Side-chain replacements in an antibody Fv against a Bacillales receiver domain protein

The target is the cyclic-phosphate processing Receiver domain-containing protein from Bacillales.

Target sequence: MEQRNIFLDDVRPSPDDHILVTTAEDCMLLLKENLPVYHLSLDHDLGSKHTNGFEVVLFLLKNKTFPKRITIHSANAPAGKKMYNHLIDAKRAGVLPAHVKVFHRPLPIRFP

Starting Fv, numbered sequentially along each chain: VH: QVQLVQSGAEVKKPGASVKVSCKAFGYTTNLGLMHWVRQAPGQGLEWVGWIFLLSGTTNYAQKFQGRVTMTRDTSISTAYMELSRLRSDDTAVYYCARPAGYRNIISIWGQGTMVTVSS VL: DIQMTQSPSSVSASVGDRVTIACRASESIGRYLNWYQQRPGKAPQLLIYAASKLHSGVPSRFSGSGSGTDFTLTINSLQPEDFATYYCQQKYRPPLTFGGGTKLEIK

Structure prediction before any mutation:
């Protein structure tokens, strides 16, 4: 079965094996498709003053939509750390399942 | 395997609009980008823009901003590109292109649609 | 916008020759570069993605190399079906610009 990977960033290129979405809204719409997602990689800053990548973190937890792996790739260190810590806190609290792996890997994401 | 079949050749006068369709056959998904690329006779390839098939979110090259509209109808697996206020230098073959699946690799191309703009 | 410059614009070669085509980006694009082959009257076909990865079904005589700004497409042991025009394309950021093309002609 093909694994679905999602890369949310409005500026930087996605890895070839990721679906590129450029807004938090499109990312959440894609997640609502109720299809298995293996890897979700999130930026925080999306060029808009309205909706940022943190809203996707909140969406995941509220809707119990859990990729197997979540990477926070934002170069905005304070915001990226906040997103990461929120997911880690949720994991420790049992809200995010224990098998979900969460990474904080600031950009750039490099080809293998 | 996925195939993209485009609408037939068009002849238009300056000032008119053209709408080219691109229908996907075989195993397809709406979870990716459809690109549009044009090629004037005897010239190279020029990227026009893309549309995210699921939501309709677009990204147009600045040169075409204000004249191009990309849409899709997911119920019939069809993407569209409309170019308005046509000029003679819009004469080109217009291609749609997309990944074979959900990946971001532009591997599947339509056969092209010749659009001729002449007075 | 990122400008992509191909050289040479044309090359004459014989079956069996080794041909090298260059592509230069106006700024670093990492390895976000595709190569396409276009035969006369046909749509482009993907040869190479991510600078060096062969697309499924592409013969091993094709190879790509480079990163950053300087990229090369190499065709070893040229075959009759390889006489076509070749384009590079950067996939680093929109607009996803193409090089001007390199026409490979039979000598």
């Amino acid at each position: 079965m093909e694994q679905r990977n999602i890369f949310l960033d409005d500026v930087r290129p996605s890895p070839d094996d990721h679906i590129l979405v450029t807004t938090a809204e499109d990312c959440m719409l894609l997640l609502k498709e109720n299809l298995p997602v293996y890897h979700l990689s999130l930026d925080h800053d999306l060029g808009s003053k309205h909706t940022n990548g943190f809203e996707v973190v909140l969406f995941l937890l509220k809707n119990k939509t859990f990729p197997k792996r979540i990477t926070i790739h934002s170069a905005n260190a304070p915001a990226g750390k906040k997103m990461y810590n929120h997911l880690i806190d949720a994991k420790r609290a049992g809200v995010l399942p224990a098998h979900v792996k969460v990474f904080h890997r600031p950009l750039p994401i490099r080809f293998p | 395997q996925v195939q993209l079949v485009q609408s037939g050749a068009e002849v238009k006068k300056p000032g008119a609009s053209v709408k080219v369709s691109c229908k996907a056959f075989g195993y397809t998904t709406n979870l990716g980008l459809m690109h549009w690329v044009r090629q004037a006779p005897g010239q190279g390839l020029e990227w026009v823009g893309w549309i995210f098939l699921l939501s309709g979110t677009t990204n147009y090259a600045q040169k075409f901003q204000g004249r191009v509209t990309m849409t899709r109808d997911t119920s019939i697996s069809t993407a569209y590109m409309e170019l308005s206020r046509l000029r003679s230098d819009d004469t080109a073959v217009y291609y749609c292109a997309r990944p074979a699946g959900y990946r971001n690799i532009i591997s599947i191309w339509g056969q092209g649609t010749m659009v001729t703009v002449s007075s | 916008d990122i400008q992509m410059t191909q050289s040479p614009s044309s090359v004459s070669a014989s079956v069996g020759d080794r041909v090298t085509i260059a592509c230069r980006a106006s700024e670093s694009i990492g390895r976000y570069l595709n190569w396409y082959q276009q035969r006369p009257g046909k749509a482009p076909q993907l040869l190479i993605y991510a600078a060096s990865k062969l697309h499924s079904g592409v013969p091993s005589r094709f190879s790509g190399s480079g990163s950053g700004t300087d990229f090369t497409l190499t065709i070893n042991s040229l075959q009759p079906e390889d006489f076509a025009t070749y384009y590079c394309q950067q996939k680093y950021r929109p607009p996803l610009t193409f090089g001007g093309g390199t026409k490979l002609e039979i000598k």

All structures and binding outcomes described here are computed predictions, and none has been measured.

The first design combines heavy-chain Tyr102Phe with light-chain Tyr32Phe/Tyr92Gly and is expected to enhance affinity over the starting Fv. Without its hydroxyl, heavy-chain Phe102 still lies against target Arg4 and Ile19 but leaves Glu2. Light-chain Phe32 keeps target Pro13 while losing Ser14 and Phe111, and light-chain Gly92 only grazes the proline that its tyrosine covered. Heavy-chain Leu31 newly reaches target Glu33. These mostly thinner contacts do not explain the gain. All three replacements enter the baseline, the best design so far.

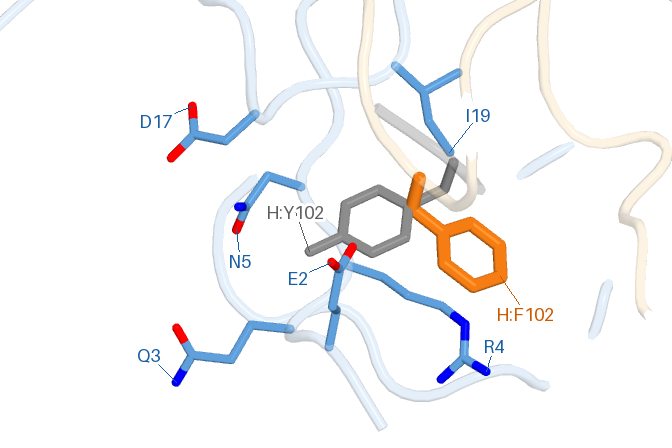
Heavy-chain Tyr102Phe, with the old side chain in gray, the new one in orange and target residues, including Glu2, Arg4 and Ile19, in blue. Only one of the repeated predictions is pictured each time, with dashes for its possible hydrogen bonds; the discussion ignores those that don't recur across predictions.

Heavy-chain Leu54Ile with light-chain Lys91Arg/Gly92Tyr leaves predicted binding essentially unchanged. The isoleucine holds target Leu30 and Glu33 but loses Leu29. The arginine preserves the salt bridge to target Asp16 and adds a hydrogen bond to the Ser14 backbone, while the restored tyrosine rests on target Pro13. The changes may be individually neutral or may cancel, and the baseline stands.

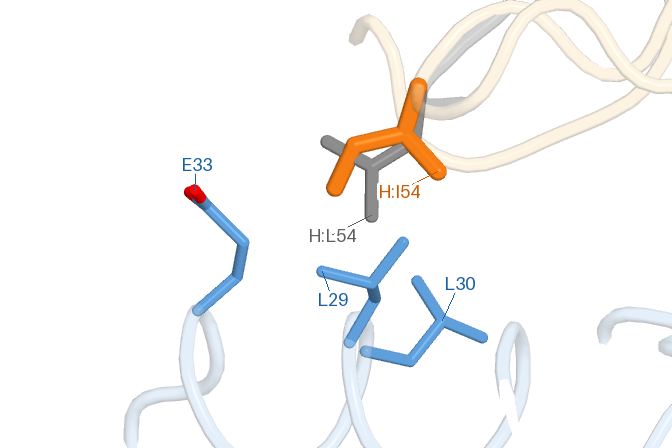
Heavy-chain Leu54Ile beside target Leu29, Leu30 and Glu33.

Heavy-chain Leu33Trp/Asn104Gly with light-chain Phe32Val gives a poorer predicted binder. The tryptophan hydrogen-bonds to the backbone of target Leu20, and the valine still meets target Pro13. Glycine, however, gives up the asparagine's hydrogen bonds to target Ser14 and the Asp16 backbone, and light-chain Lys91 loses its salt bridge. A more flexible CDR-H3 is a plausible cause, although no replacement is isolated.

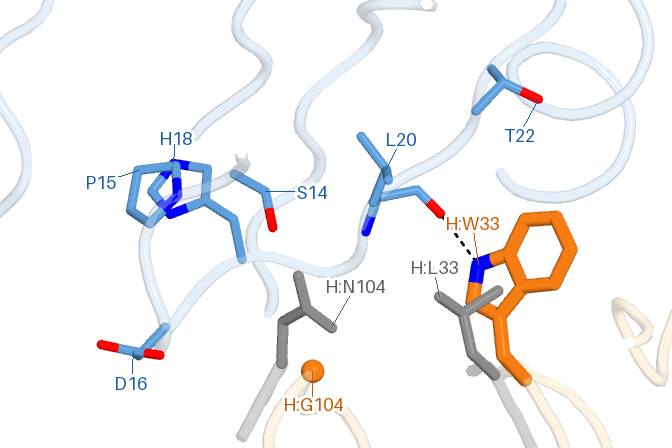
Heavy-chain Leu33Trp/Asn104Gly with target Ser14, Asp16, His18 and Leu20.

With heavy-chain Ser55Gly and light-chain Lys53Arg, predicted affinity stays about level, and neither is kept. Glycine removes the serine's hydrogen bond to target Asp26, which suggests that this bond is dispensable. Neither lysine nor arginine at light-chain position 53 engages the target consistently.

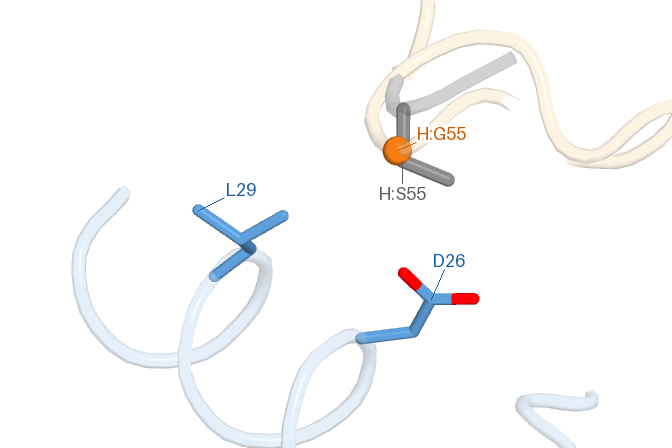
Heavy-chain Ser55Gly near target Asp26 and Leu29.

Heavy-chain Asn104Asp alone produces a large predicted loss. Asparagine bonds to target Ser14 and pairs backbone to backbone with Asp16, whereas aspartate makes no lasting contact. Target Asp16 also switches its salt bridge from light-chain Lys91 to Lys53. Since asparagine and aspartate are nearly the same shape, repulsion between the new carboxylate and target Asp16 is the likely cause.

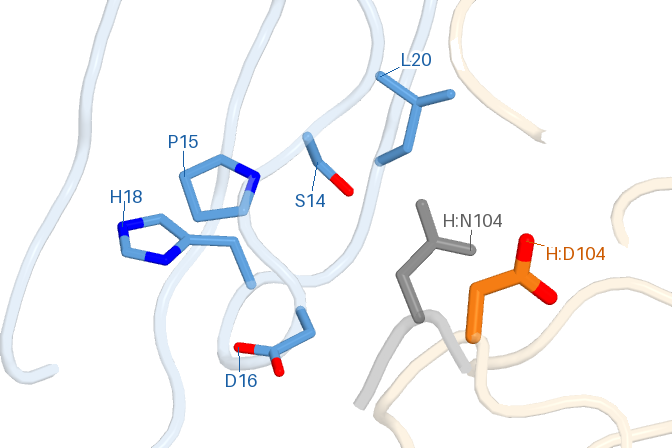
Heavy-chain Asn104Asp with target Ser14, Pro15, Asp16 and His18.

Predicted binding is reduced by heavy-chain Gly32Ala/Trp50Val/Thr57Ser. Alanine, like glycine, only brushes target Ile19, and serine retains the threonine's hydrogen bond to target Asp26. The clearest change is that valine no longer reaches target Leu20 as the broad tryptophan ring does, so lost hydrophobic packing may be responsible.

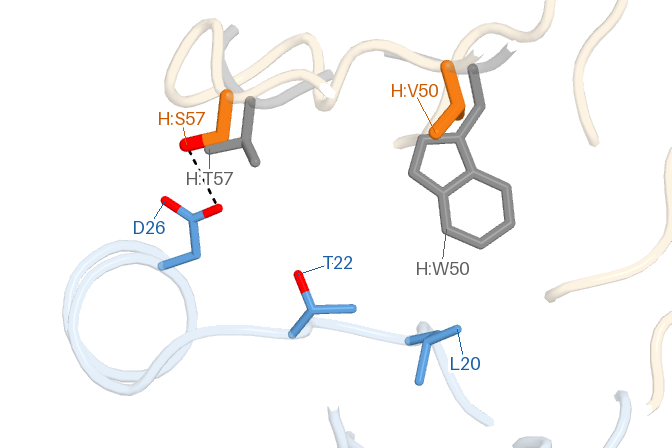
Heavy-chain Trp50Val/Thr57Ser with target Leu20, Thr22 and Asp26.

Heavy-chain Ser55Arg with light-chain Arg93Gly is expected to reduce affinity sharply. In the baseline, the serine bonds to target Asp26 and the light-chain arginine lies at the edge of target Val11. The new design cannot be placed reliably on the target, so its contacts cannot be read.

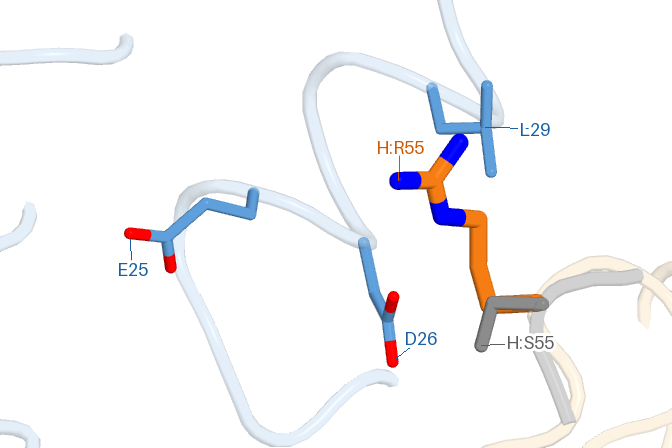
Heavy-chain Ser55Arg laid onto the baseline pose, near target Glu25, Asp26 and Leu29.

Heavy-chain Ser55Arg by itself also gives a large predicted loss, again without a dependable binding geometry. This replacement is therefore sufficient to account for the preceding result. Although a positive charge might seem suited to target Asp26, arginine is probably too bulky for a site that accepts serine or glycine.

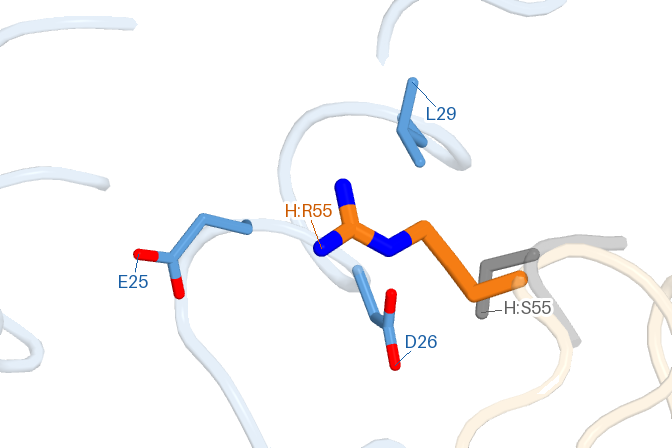
Heavy-chain Ser55Arg with target Glu25, Asp26 and Leu29.

Predicted affinity decreases with heavy-chain Phe102Leu and light-chain Gly92Trp. Leucine stays against target Arg4 and forms a backbone hydrogen bond to Glu2, but loses Ile19, and heavy-chain Leu31 parts from target Glu33. The tryptophan adds packing against target Pro13. The phenylalanine ring may span target Arg4 and Ile19 better than leucine can, though a cost from the tryptophan cannot be excluded.

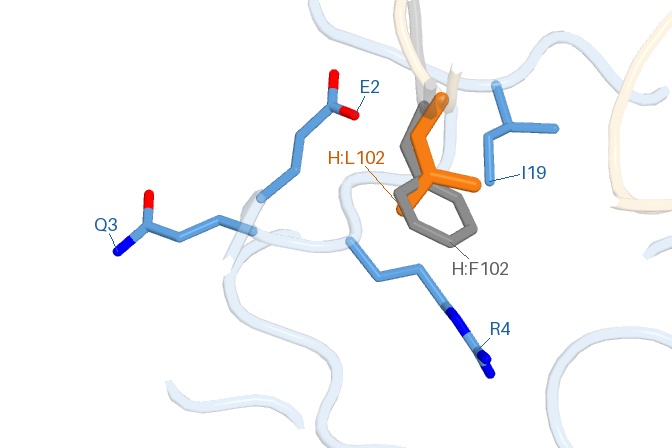
Heavy-chain Phe102Leu with target Glu2, Gln3, Arg4 and Ile19.

Heavy-chain Phe52Tyr/Leu54Ile with light-chain Pro94Val makes a much poorer predicted binder. Tyrosine keeps target Val21 and Asp26 and adds Leu30, which the isoleucine relinquishes. Valine loses the proline's marginal contact with target Val11. These small shifts do not explain so large a loss; burying a hydroxyl or removing a proline that shapes CDR-L3 could contribute.

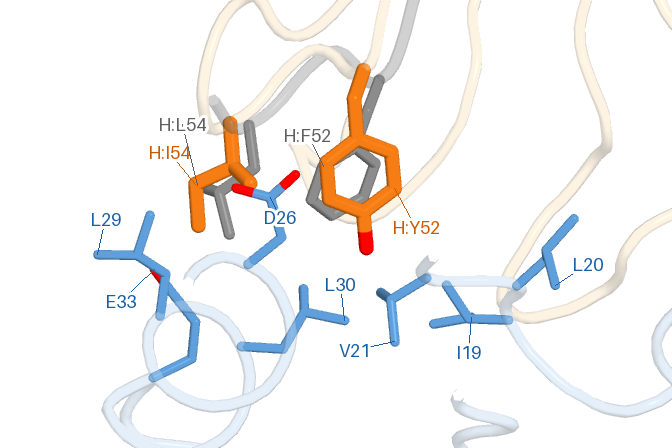
Heavy-chain Phe52Tyr/Leu54Ile with target Val21, Asp26, Leu29, Leu30 and Glu33.

The single replacement heavy-chain Leu54Asn strongly reduces predicted binding. Leucine nestles against Leu29, Leu30 and Glu33 on a target helix, whereas asparagine only skims them. A polar amide appears to be a poor substitute for hydrocarbon on this leucine patch, even though heavy-chain Phe52 now reaches target Leu30.

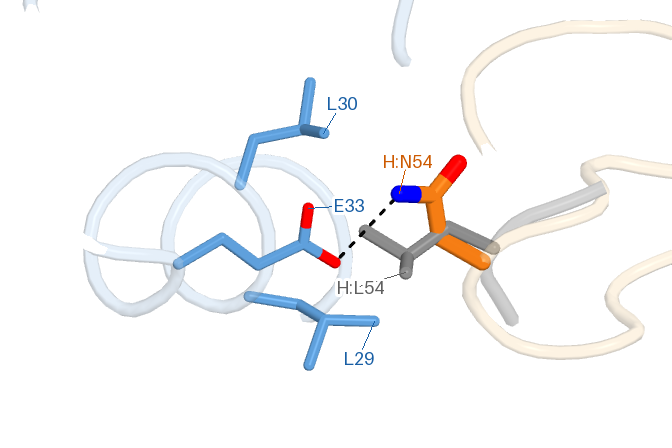
Heavy-chain Leu54Asn beside target Leu29, Leu30 and Glu33.

Heavy-chain Leu54Asp/Ser55Asn with light-chain Gly92Glu brings a large predicted loss. No trustworthy pose emerges, so the new contacts are unknown. Given the result for asparagine at heavy-chain position 54, a carboxylate facing the same target leucines and Glu33 is a likely contributor.

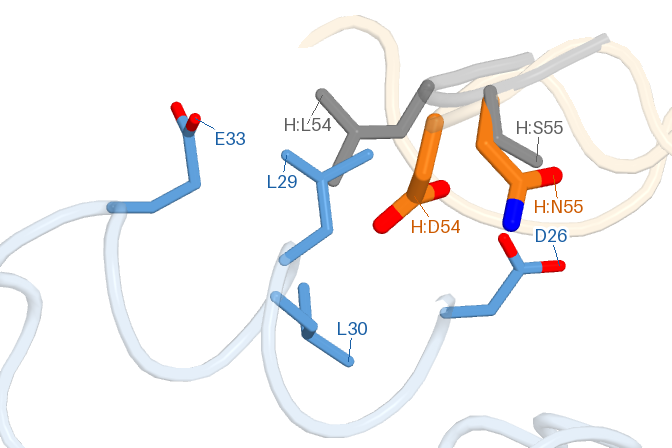
Heavy-chain Leu54Asp/Ser55Asn laid onto the baseline pose, with target Asp26, Leu29, Leu30 and Glu33.

For heavy-chain Leu31Val/Ser55Lys/Ile105Asn, predicted affinity decreases steeply. Valine keeps target Leu30 and trades Glu33 for Ile19, lysine forms a salt bridge to target Asp26, and asparagine remains against target Asp16. Heavy-chain Leu54 loses target Glu33, while the light chain gains contacts with target Phe111 and Pro112. The contacts give no clear reason for the loss, but the arginine result suggests that a long basic residue at heavy-chain position 55 is costly.

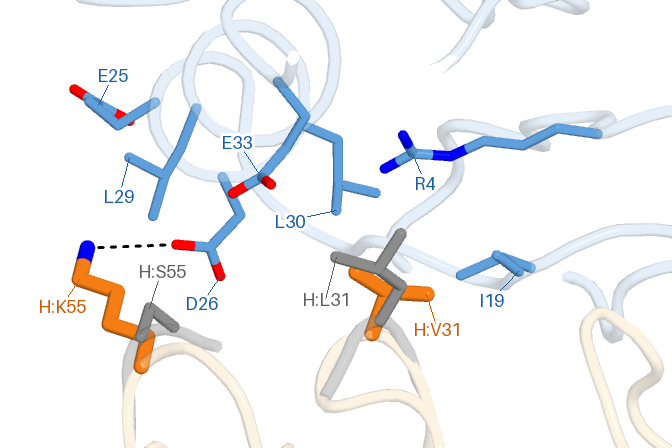
Heavy-chain Leu31Val/Ser55Lys with target Ile19, Asp26, Leu30 and Glu33.

Heavy-chain Arg103Ser improves predicted binding and joins the baseline. Arginine makes only glancing contact with target Glu2, Asp16 and His18, and serine sits just as lightly along target Asp16 to Ile19. No new bond at this position explains the gain. Removing a long, flexible side chain that forms no salt bridge may let CDR-H3 settle more easily.

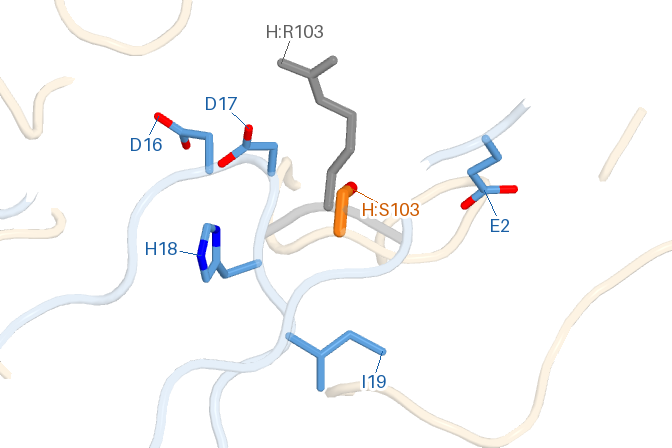
Heavy-chain Arg103Ser with target Glu2, Asp16, Asp17, His18 and Ile19.

Heavy-chain Leu31Gln/Ile105Lys yields a predicted gain, and both replacements are kept. Glutamine leaves target Glu33 but still lies on Leu30 and adds a hydrogen bond to Arg4. Lysine rests against target Asp16 as isoleucine does, possibly complementing its charge, though no salt bridge is seen. Elsewhere, heavy-chain Phe52 gains target Leu30, heavy-chain Leu54 loses target Glu33, and heavy-chain Phe102 loses target Asn5 and Ile6. Either replacement, or both, could supply the gain.

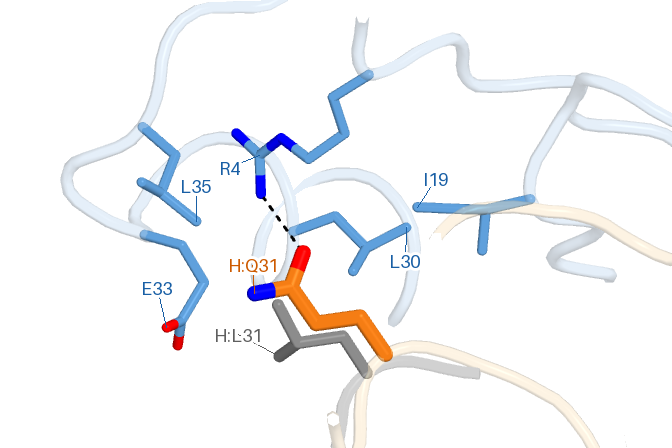
Heavy-chain Leu31Gln with target Arg4, Ile19, Leu30, Glu33 and Leu35.

The best design overall carries heavy-chain Leu31Gln/Tyr102Phe/Arg103Ser/Ile105Lys and light-chain Tyr32Phe/Tyr92Gly. It is a far better predicted binder than the starting Fv, and its interface is modelled with confidence.

Final sequence: VH: QVQLVQSGAEVKKPGASVKVSCKAFGYTTNQGLMHWVRQAPGQGLEWVGWIFLLSGTTNYAQKFQGRVTMTRDTSISTAYMELSRLRSDDTAVYYCARPAGFSNKISIWGQGTMVTVSS VL: DIQMTQSPSSVSASVGDRVTIACRASESIGRFLNWYQQRPGKAPQLLIYAASKLHSGVPSRFSGSGSGTDFTLTINSLQPEDFATYYCQQKGRPPLTFGGGTKLEIK

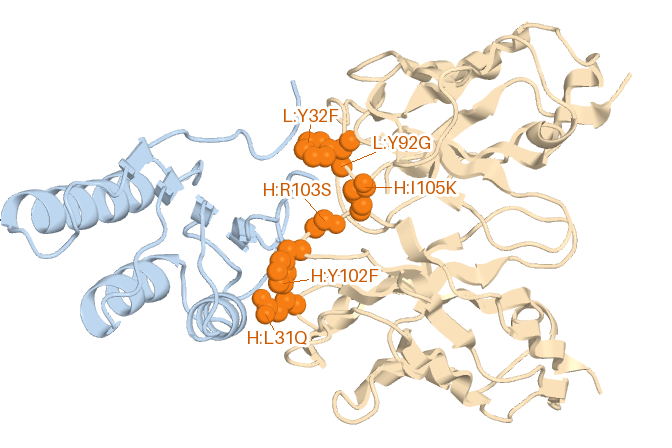
The whole final complex, with the target in pale blue, the binder in pale orange and side chains that differ from the start as orange spheres.

The predictions favor a binder that covers the target's strand and helix with nonpolar side chains: heavy-chain Leu33 and Trp50 on target Leu20, heavy-chain Phe52 on target Val21 and Leu30, heavy-chain Leu54 on target Leu29 and Leu30, and heavy-chain Phe102 across target Arg4 and Ile19. Glutamine suits heavy-chain position 31, where it can both pack and hydrogen-bond. The target loop around Asp16 is best met by neutral heavy-chain Asn104, with positive residues at light-chain position 91 and perhaps heavy-chain position 105. In the final model, light-chain Glu27, Ser28 and Phe32 also engage target Arg110 to Pro112.

Small side chains are favored at heavy-chain positions 55 and 103. The clearest things to avoid, each a large predicted loss on its own, are asparagine at heavy-chain position 54, arginine at 55 and aspartate at 104. Combined replacements argue more tentatively against shrinking heavy-chain Trp50 or Phe102, or placing lysine at heavy-chain position 55 or glycine at 104.